A serine at the start of a helix sits in the middle of this site on a bacterial anti-sigma factor antagonist, with charged residues to one side and a hydrophobic patch to the other. The binder was a nanobody, and each candidate was compared with the best design up to that point, called the parent. All structures and binding outcomes here were computed, not measured.

Target sequence: MNFIIAQDSNFTVIQSSIEKLDASNASDLKSELLLLNKSGVNSIILDLSKTRYCDSSGLSAILTANRLCKDTNGKFILCGLQENVAKMIRIAQLDKVLSISETITEAKSVLI

Starting nanobody: EVQLVESGGGVVQPGRSLRLSCAASGFTFEDFFMHWVRQAPGKGLEWIGNILVEELVNYNPSLKSLVTISRDDSTNTLYLQMNSLRAEDTAIYYCAKATPDGFGAGDIGGLDYWGKGTLVTVSS

Modelled complex:
């Protein structure tokens, strides 16, 4: 039970329960994103509010999600980042690649 | 066993271009930042840049206009394209793998496996 998926209109919210997004679960996230994209979901909000740690495997999964949405003319928004993950985002300069909102409510308002 | 093997070095004339390759094995290549680092004769290590995905590439600001880093995850290969080579670009060029939590641009201390290097000599 790593993900709660809620579909709305033309976007889907994925709420992750993963505390440490790393090699042990990054492939599960990738697989879920591929299944959604194949079903026609092109705009995704990924809520990482419960994630306390993310390594390069996790980051690769996040960037895969961003590419899938962009390639299918949609949007990918990351939200709810805890301090350690937000710091990793800045150090890796991910903010020049990703759309980031503070809350899931803010992320939804961008896509409506 | 993690292995990184650089190739493509050699003697090249000033002003020419050169592409270096690094063949990776023994780990899930696509999941790690990969780095290029060089060491000129008698000098310390100089970080060139890193890459995680095509959209996330970081460069040493002093080298940014001269180099391009890319990767092909289907062949587990890291590349360094160098243009307009100068005598001061003579160095051993190393391919290196970051630890899973090594995100720092320029953080050579976060590199757990290194190749043996390939020598590039820029000489007329």
């Amino acid at each position: 039970m790593n993900f709660i998926i809620a579909q709305d209109s033309n976007f889907t919210v994925i709420q992750s329960s993963i505390e440490k997004l790393d090699a042990s679960n990054a492939s599960d996230l990738k697989s879920e994103l591929l299944l959604l994209n194949k079903s026609g979901v092109n705009s995704i909000i990924l809520d990482l509010s419960k994630t306390r740690y993310c390594d390069s495997s996790g980051l690769s999964a996040i960037l895969t999600a961003n590419r899938l949405c962009k390639d299918t003319n949609g949007k990918f928004i990351l939200c709810g980042l805890q301090e350690n993950v937000a710091k990793m985002i800045r150090i890796a300069q991910l903010d020049k690649v990703l759309s980031i909102s503070e809350t899931i409510t803010e992320a939804k308002s961008v896509l409506i | 066993e993690v292995q990184l093997v650089e190739s493509g070095g050699g003697v090249v004339q000033p002003g020419r271009s050169l592409r270096l390759s690094c063949a990776a094995s023994g780990f899930t290549f696509e999941d790690f930042f990969m780095h290029w680092v060089r060491q000129a004769p008698g000098k310390g290590l100089e970080w060139i840049g890193n890459i995680l995905v095509e959209e996330l590439v970081n460069y040493n600001p002093s080298l940014k206009s001269l180099v391009t880093i890319s990767r092909d995850d289907s062949t587990n290969t890291l590349y360094l394209q160098m243009n307009s080579l100068r005598a001061e670009d003579t160095a051993i060029y190393y391919c290196a793998k970051a630890t899973p939590d090594g995100f720092g641009a320029g953080d050579i201390g976060g590199l757990d496996y290194w190749g043996k290097g390939t020598l590039v000599t820029v000489s007329s």

Residues are numbered sequentially along each chain, not by an antibody scheme.

## Candidate 1: D31K+L56D

In the nanobody's CDR1, Asp31 formed a salt bridge with target Lys30 and hydrogen bonds with Ser56 and Ser57. In CDR2, Leu56 lay against target Ala92, Gln93 and Leu94. Predicted affinity fell sharply, and no reliable binding pose emerged. The charge reversal, the acid facing a hydrophobic patch, or both could have been responsible.

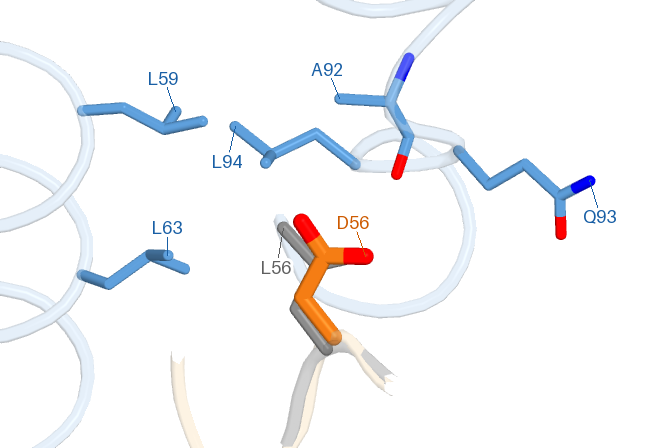
L56D laid onto the parent's pose near target Ala92, Gln93 and Leu94, with the old side chain gray, the new one orange and target residues blue. Dashes in these pictures mark polar contacts in a single prediction; the text goes by what most predictions agree on, which may be fewer bonds.

## Candidate 2: E55W+F103N

Glu55 in CDR2 touched target Val97, while Phe103 in CDR3 covered target Asp55, Ser56 and Met88. The pair brought a large fall in predicted affinity. The nanobody could not be placed with confidence, perhaps because tryptophan was too bulky or asparagine too polar.

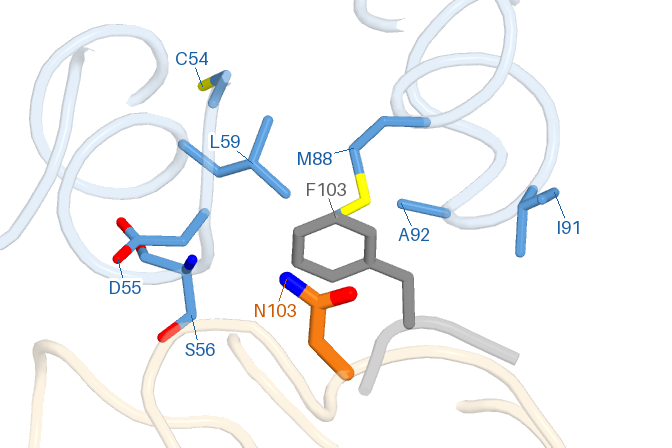
F103N with target Asp55, Ser56 and Met88.

## Candidate 3: G104R

Gly104 in CDR3 only grazed target Ile91. With arginine there, predicted affinity rose sharply, and this candidate became the parent. The new side chain rested against Ile91, probably covering surface that glycine had left open while keeping its charged tip in water.

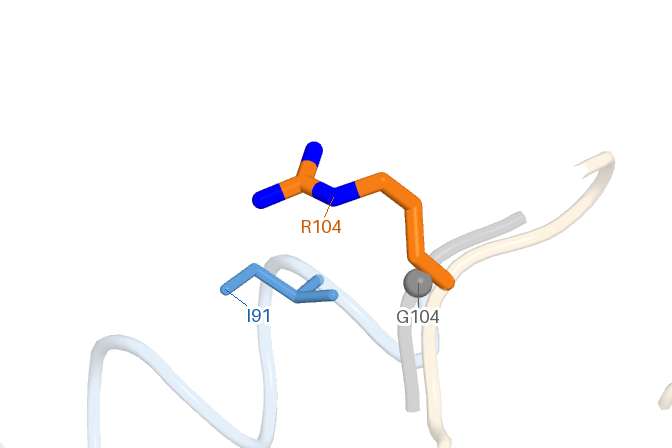
G104R beside target Ile91.

## Candidate 4: N58H+A105P

Asn58 in CDR2 hydrogen-bonded to target Gln93, and Ala105 in CDR3 had no lasting contact. Predicted affinity rose, and both changes were kept.

His58 bonded to the backbone of target Ala92 and leaned on Gln93, while Pro105 brushed target Ile91 and Gln93. Several other contacts shifted too. The new hydrogen bond or a stiffer CDR3 may have helped, but neither change was tried alone.

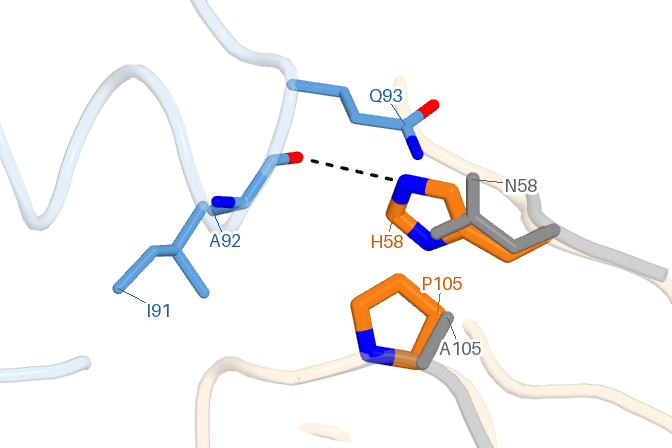
N58H+A105P with target Ile91, Ala92 and Gln93.

## Candidate 5: L56I+D101Y

The parent's Leu56 sat against target Leu94, and Asp101 in CDR3 scarcely reached target Tyr53. Predicted affinity fell. Yet Ile56 met target Leu94 and Val97, and Tyr101 met target Tyr53 and Asp55, so the contacts do not explain the loss.

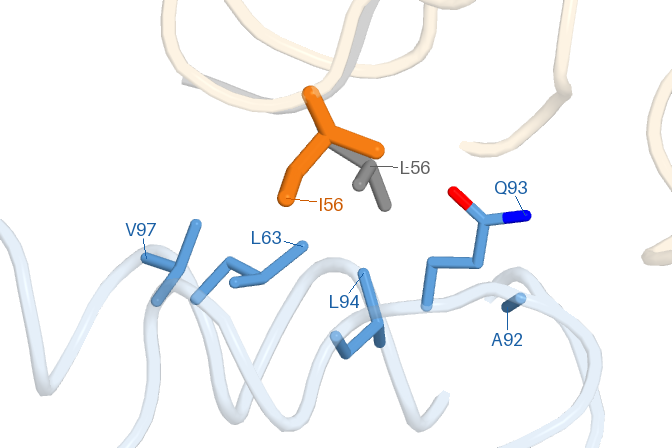
L56I near target Leu63, Leu94 and Val97.

## Candidate 6: L52Q

Leu52 in CDR2 made a hydrophobic contact with target Leu59. Glutamine sent predicted affinity far below the parent's. It lay against target Leu63 instead, and the neighbouring binder Val53 lost its own hold on that residue. A polar amide probably suited this leucine-rich surface poorly.

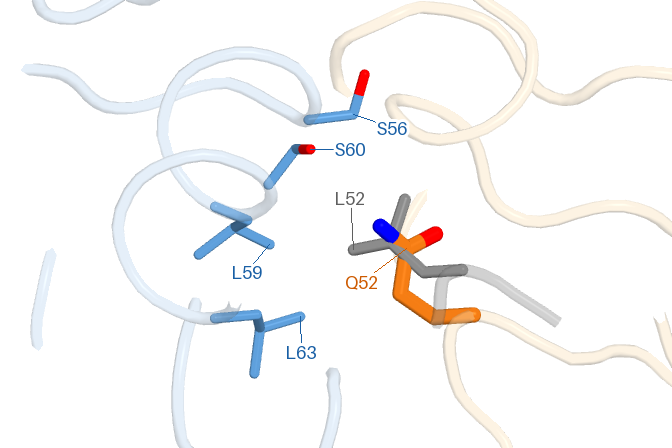
L52Q with target Leu59, Ser60 and Leu63.

## Candidate 7: D31K

In the parent, Asp31 hydrogen-bonded to target Ser56 through its backbone and also bonded to Ser57. Tried alone, the switch to lysine made predicted affinity fall steeply. The nanobody took a different pose, with Lys31 at target Gln7 and Ser9. Repulsion from target Lys30 is a plausible cause, and this change could have been enough to sink candidate 1.

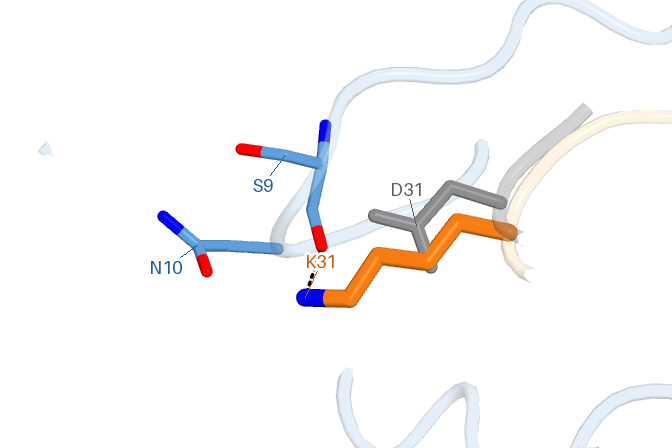
D31K near target Ser9 and Asn10, with the parent laid onto the new pose.

## Candidate 8: F32V

Phe32 in CDR1 made only glancing contact with target Ser56. Predicted affinity held about level, and the parent stayed. Valine touched the serine just as lightly, while binder Phe33 settled against it, suggesting that the ring at position 32 added little.

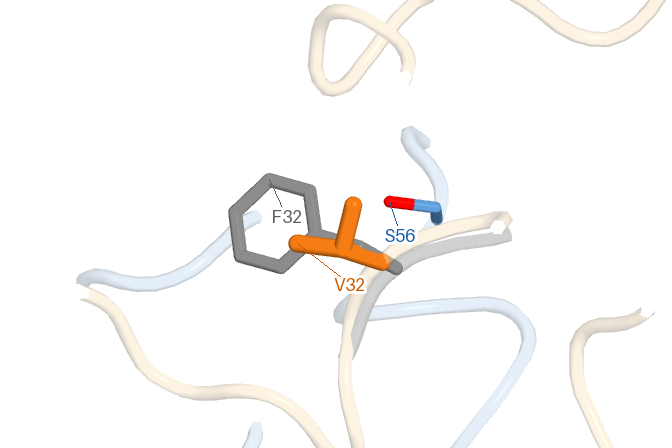
F32V beside target Ser56.

## Candidate 9: T99V+F103D

Within CDR3, Thr99 skimmed target Ser56, and Phe103 lay across target Asp55, Ser56, Leu59 and Met88. Predicted affinity fell a long way, leaving no dependable pose. An acid beside target Asp55 and its hydrophobic neighbours looks unfavorable, although T99V may have contributed.

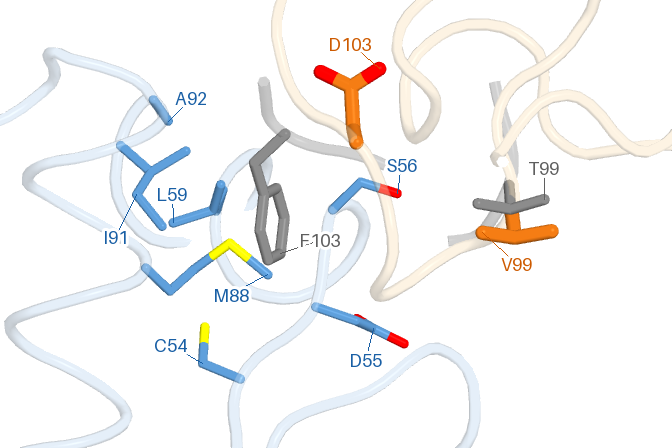
T99V+F103D with target Asp55, Ser56, Leu59 and Met88.

## Candidate 10: F103V

The same Phe103, reaching from target Asp55 to Met88, was replaced by valine. Predicted affinity rose, making this the new parent. Val103 nestled against target Met88 and Ala92, while binder Phe33 gained contact with target Ser56 and binder His58 bonded to target Gln93. A smaller side chain that was still nonpolar may have let the surrounding loops sit better.

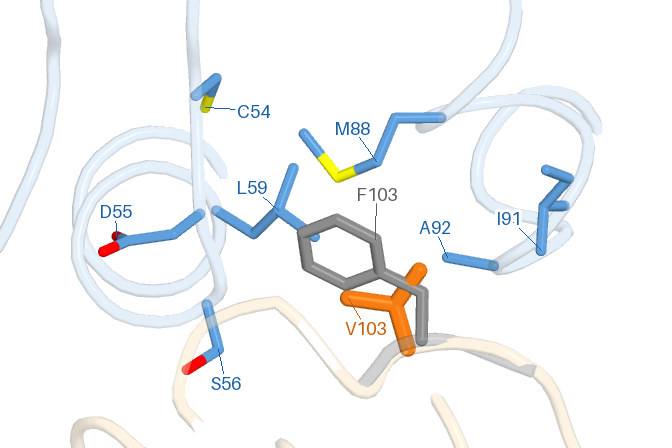
F103V with target Leu59, Met88 and Ala92.

## Candidate 11: E55I

By now the nanobody's Glu55 formed a salt bridge with target Arg67. Isoleucine raised predicted affinity and was carried forward.

Ile55 packed against target Leu63 and Arg67. Binder Leu52 added contacts with target Ser60 and Leu63, and binder Val53 also reached Ser60. Closer packing along the helix seems to have outweighed the salt bridge, a type of contact that water often weakens.

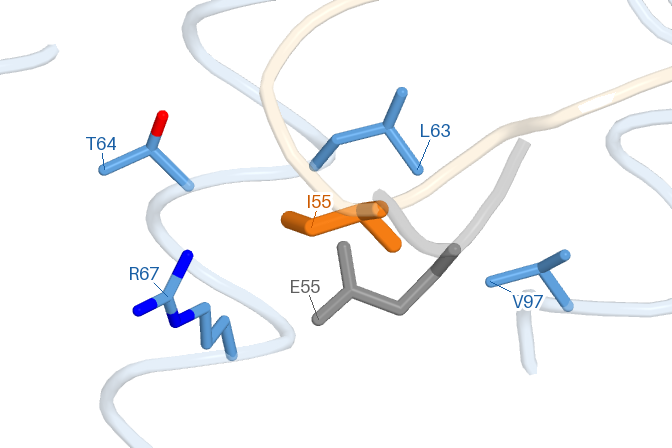
E55I near target Leu63, Thr64 and Arg67.

## Candidate 12: R104I

The parent's Arg104 rested on target Ile91. Predicted affinity fell sharply when it became isoleucine. The Ile91 contact survived, but binder Asp31 lost a hydrogen bond to target Ser57, and binder Leu52 left target Ser60 and Leu63. Touching Ile91 was apparently not enough, and arginine's length or charge may have helped position the nanobody.

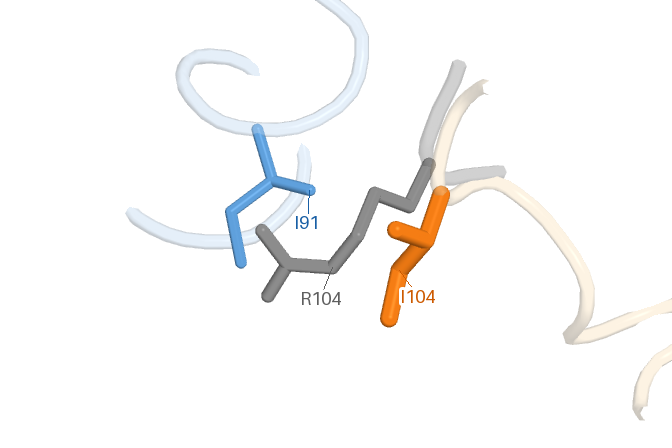
R104I beside target Ile91.

## Candidate 13: P100H

Pro100 in CDR3 sat against target Asp55, with its backbone hydrogen-bonded to Ser56. A large fall in predicted affinity followed the change. Histidine kept those contacts and added a bond to target Ser57, but CDR2 lost some packing on target Ser60 and Leu63. Proline's rigid ring probably supported the wider fit.

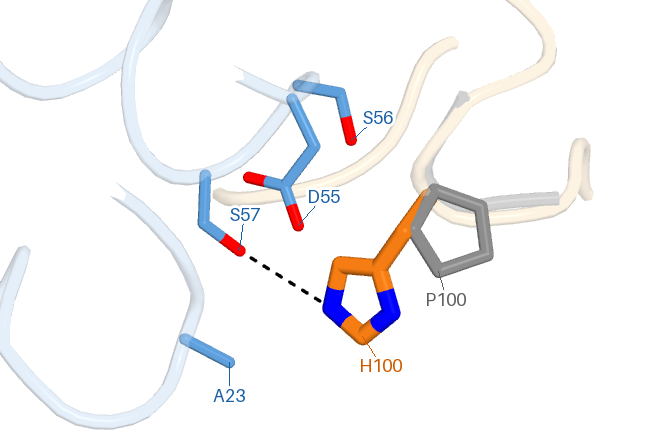
P100H with target Asp55, Ser56 and Ser57.

## Candidate 14: V53P

Val53 in CDR2 lay against target Ser60 and Leu63. Predicted affinity fell heavily. Pro53 only brushed Ser60, and binder Ile55 came away from target Arg67. Proline restricts the backbone and lacks an amide hydrogen, so it may have distorted the loop.

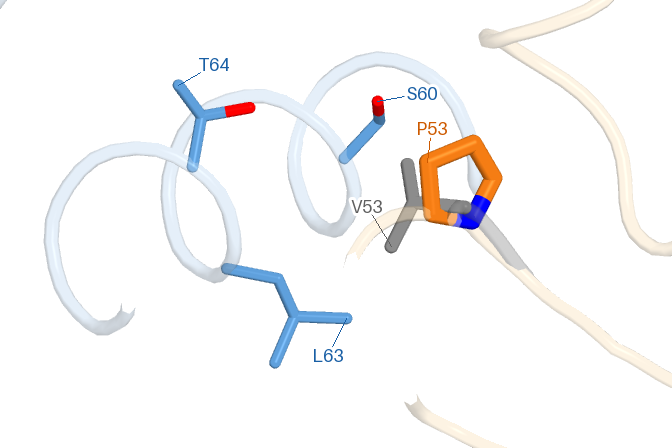
V53P near target Ser60, Leu63 and Thr64.

## Candidate 15: E54Y

Glu54 in CDR2 paired its charge with target Arg67. Tyrosine left predicted affinity essentially unchanged and was not adopted. It hydrogen-bonded to the arginine and lay alongside it, apparently an even trade for the salt bridge.

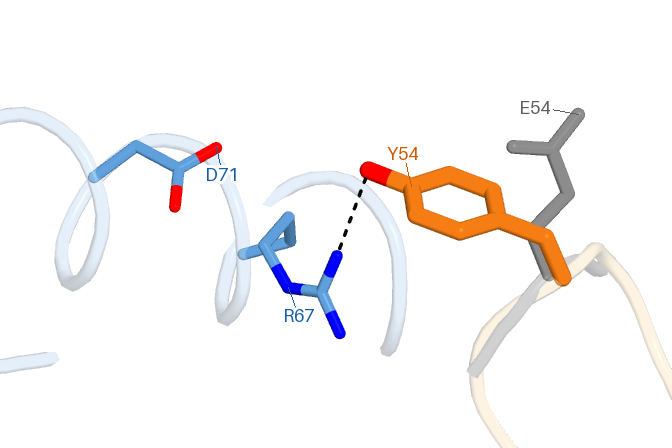
E54Y with target Arg67 and Asp71.

## Candidate 16: V53T+I55E

Binder Val53 touched target Ser60 and Leu63, and binder Ile55 touched target Leu63 and Arg67. Predicted affinity hardly moved, so the parent remained.

Thr53 kept the Leu63 contact, Glu55 restored its salt bridge to Arg67, and binder Val103 reached target Ile91. Glutamate had trailed isoleucine in the earlier comparison, so threonine may have compensated, but the paired changes leave that open.

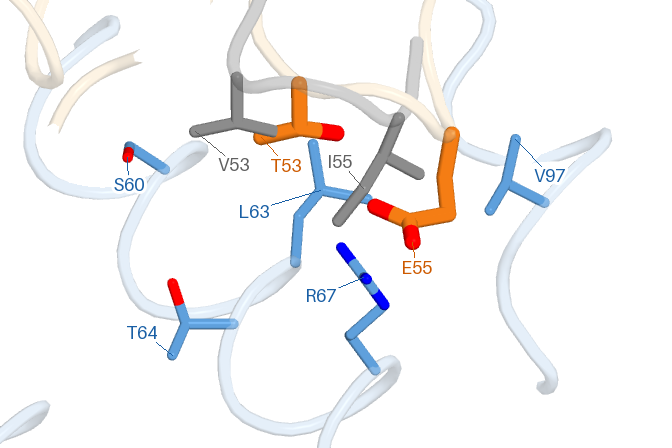
V53T+I55E with target Ser60, Leu63 and Arg67.

## Candidate 17: D31T

The parent's Asp31 held a salt bridge to target Lys30 and hydrogen bonds to Ser56 and Ser57. With threonine, predicted affinity fell sharply. Thr31 kept its backbone bond to Ser56 and still touched Ser57, but the salt bridge and the bonds to Ser57 were gone. Together with D31K, this suggests that the spot needs a carboxylate.

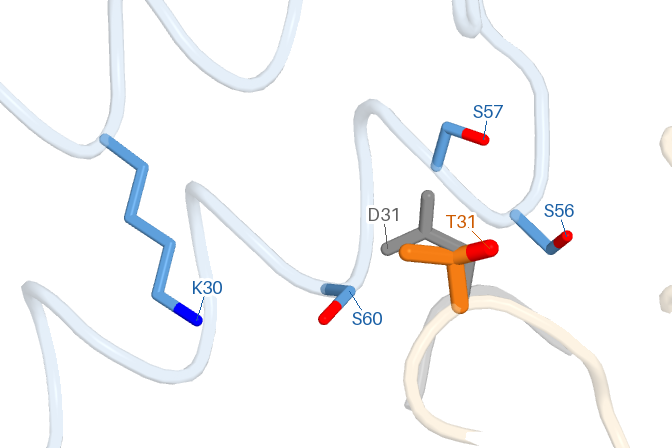
D31T with target Lys30, Ser56 and Ser57.

## The best design and what the predictions favor

Candidate 11 was the best overall. It carried E55I+N58H+F103V+G104R+A105P, had a confidently modelled interface and stood far above the start in predicted affinity.

Its sequence: EVQLVESGGGVVQPGRSLRLSCAASGFTFEDFFMHWVRQAPGKGLEWIGNILVEILVHYNPSLKSLVTISRDDSTNTLYLQMNSLRAEDTAIYYCAKATPDGVRPGDIGGLDYWGKGTLVTVSS

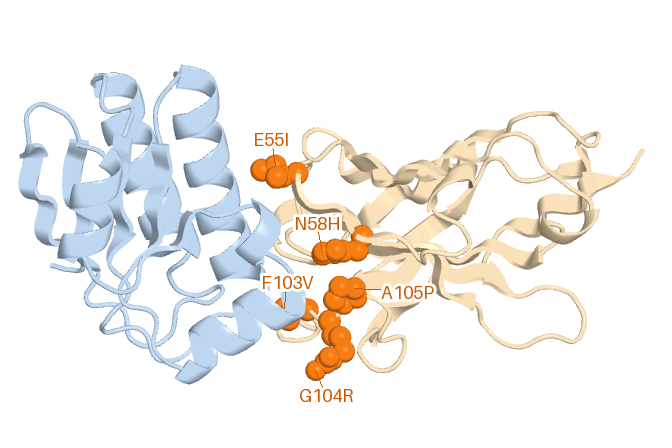
The final complex, with the target pale blue, the nanobody pale orange and side chains that differ from the start as orange spheres.

Around target Ser56 and Ser57, the predictions favor an aspartate at binder position 31, within reach of target Lys30, and a proline at binder position 100. Along the helix bearing target Leu59 and Leu63, they favor aliphatic side chains in CDR2: Leu52, Val53, Ile55 and Leu56. Toward target Met88, Ile91 and Ala92, they favor a small hydrophobic residue at binder position 103 and an arginine at 104. The nanobody's His58 and Pro105 are supported only as a pair, and its positions 32 and 54 each tolerated a substitution.

The predictions argue against replacing the binder's Asp31, Pro100 or Arg104, and against glutamine at 52 or proline at 53. Polar residues at binder positions 56 and 103 also look risky, though they were tried only alongside other changes. Extra local contacts did not guarantee higher predicted affinity, so a change is best judged by how the whole interface responds.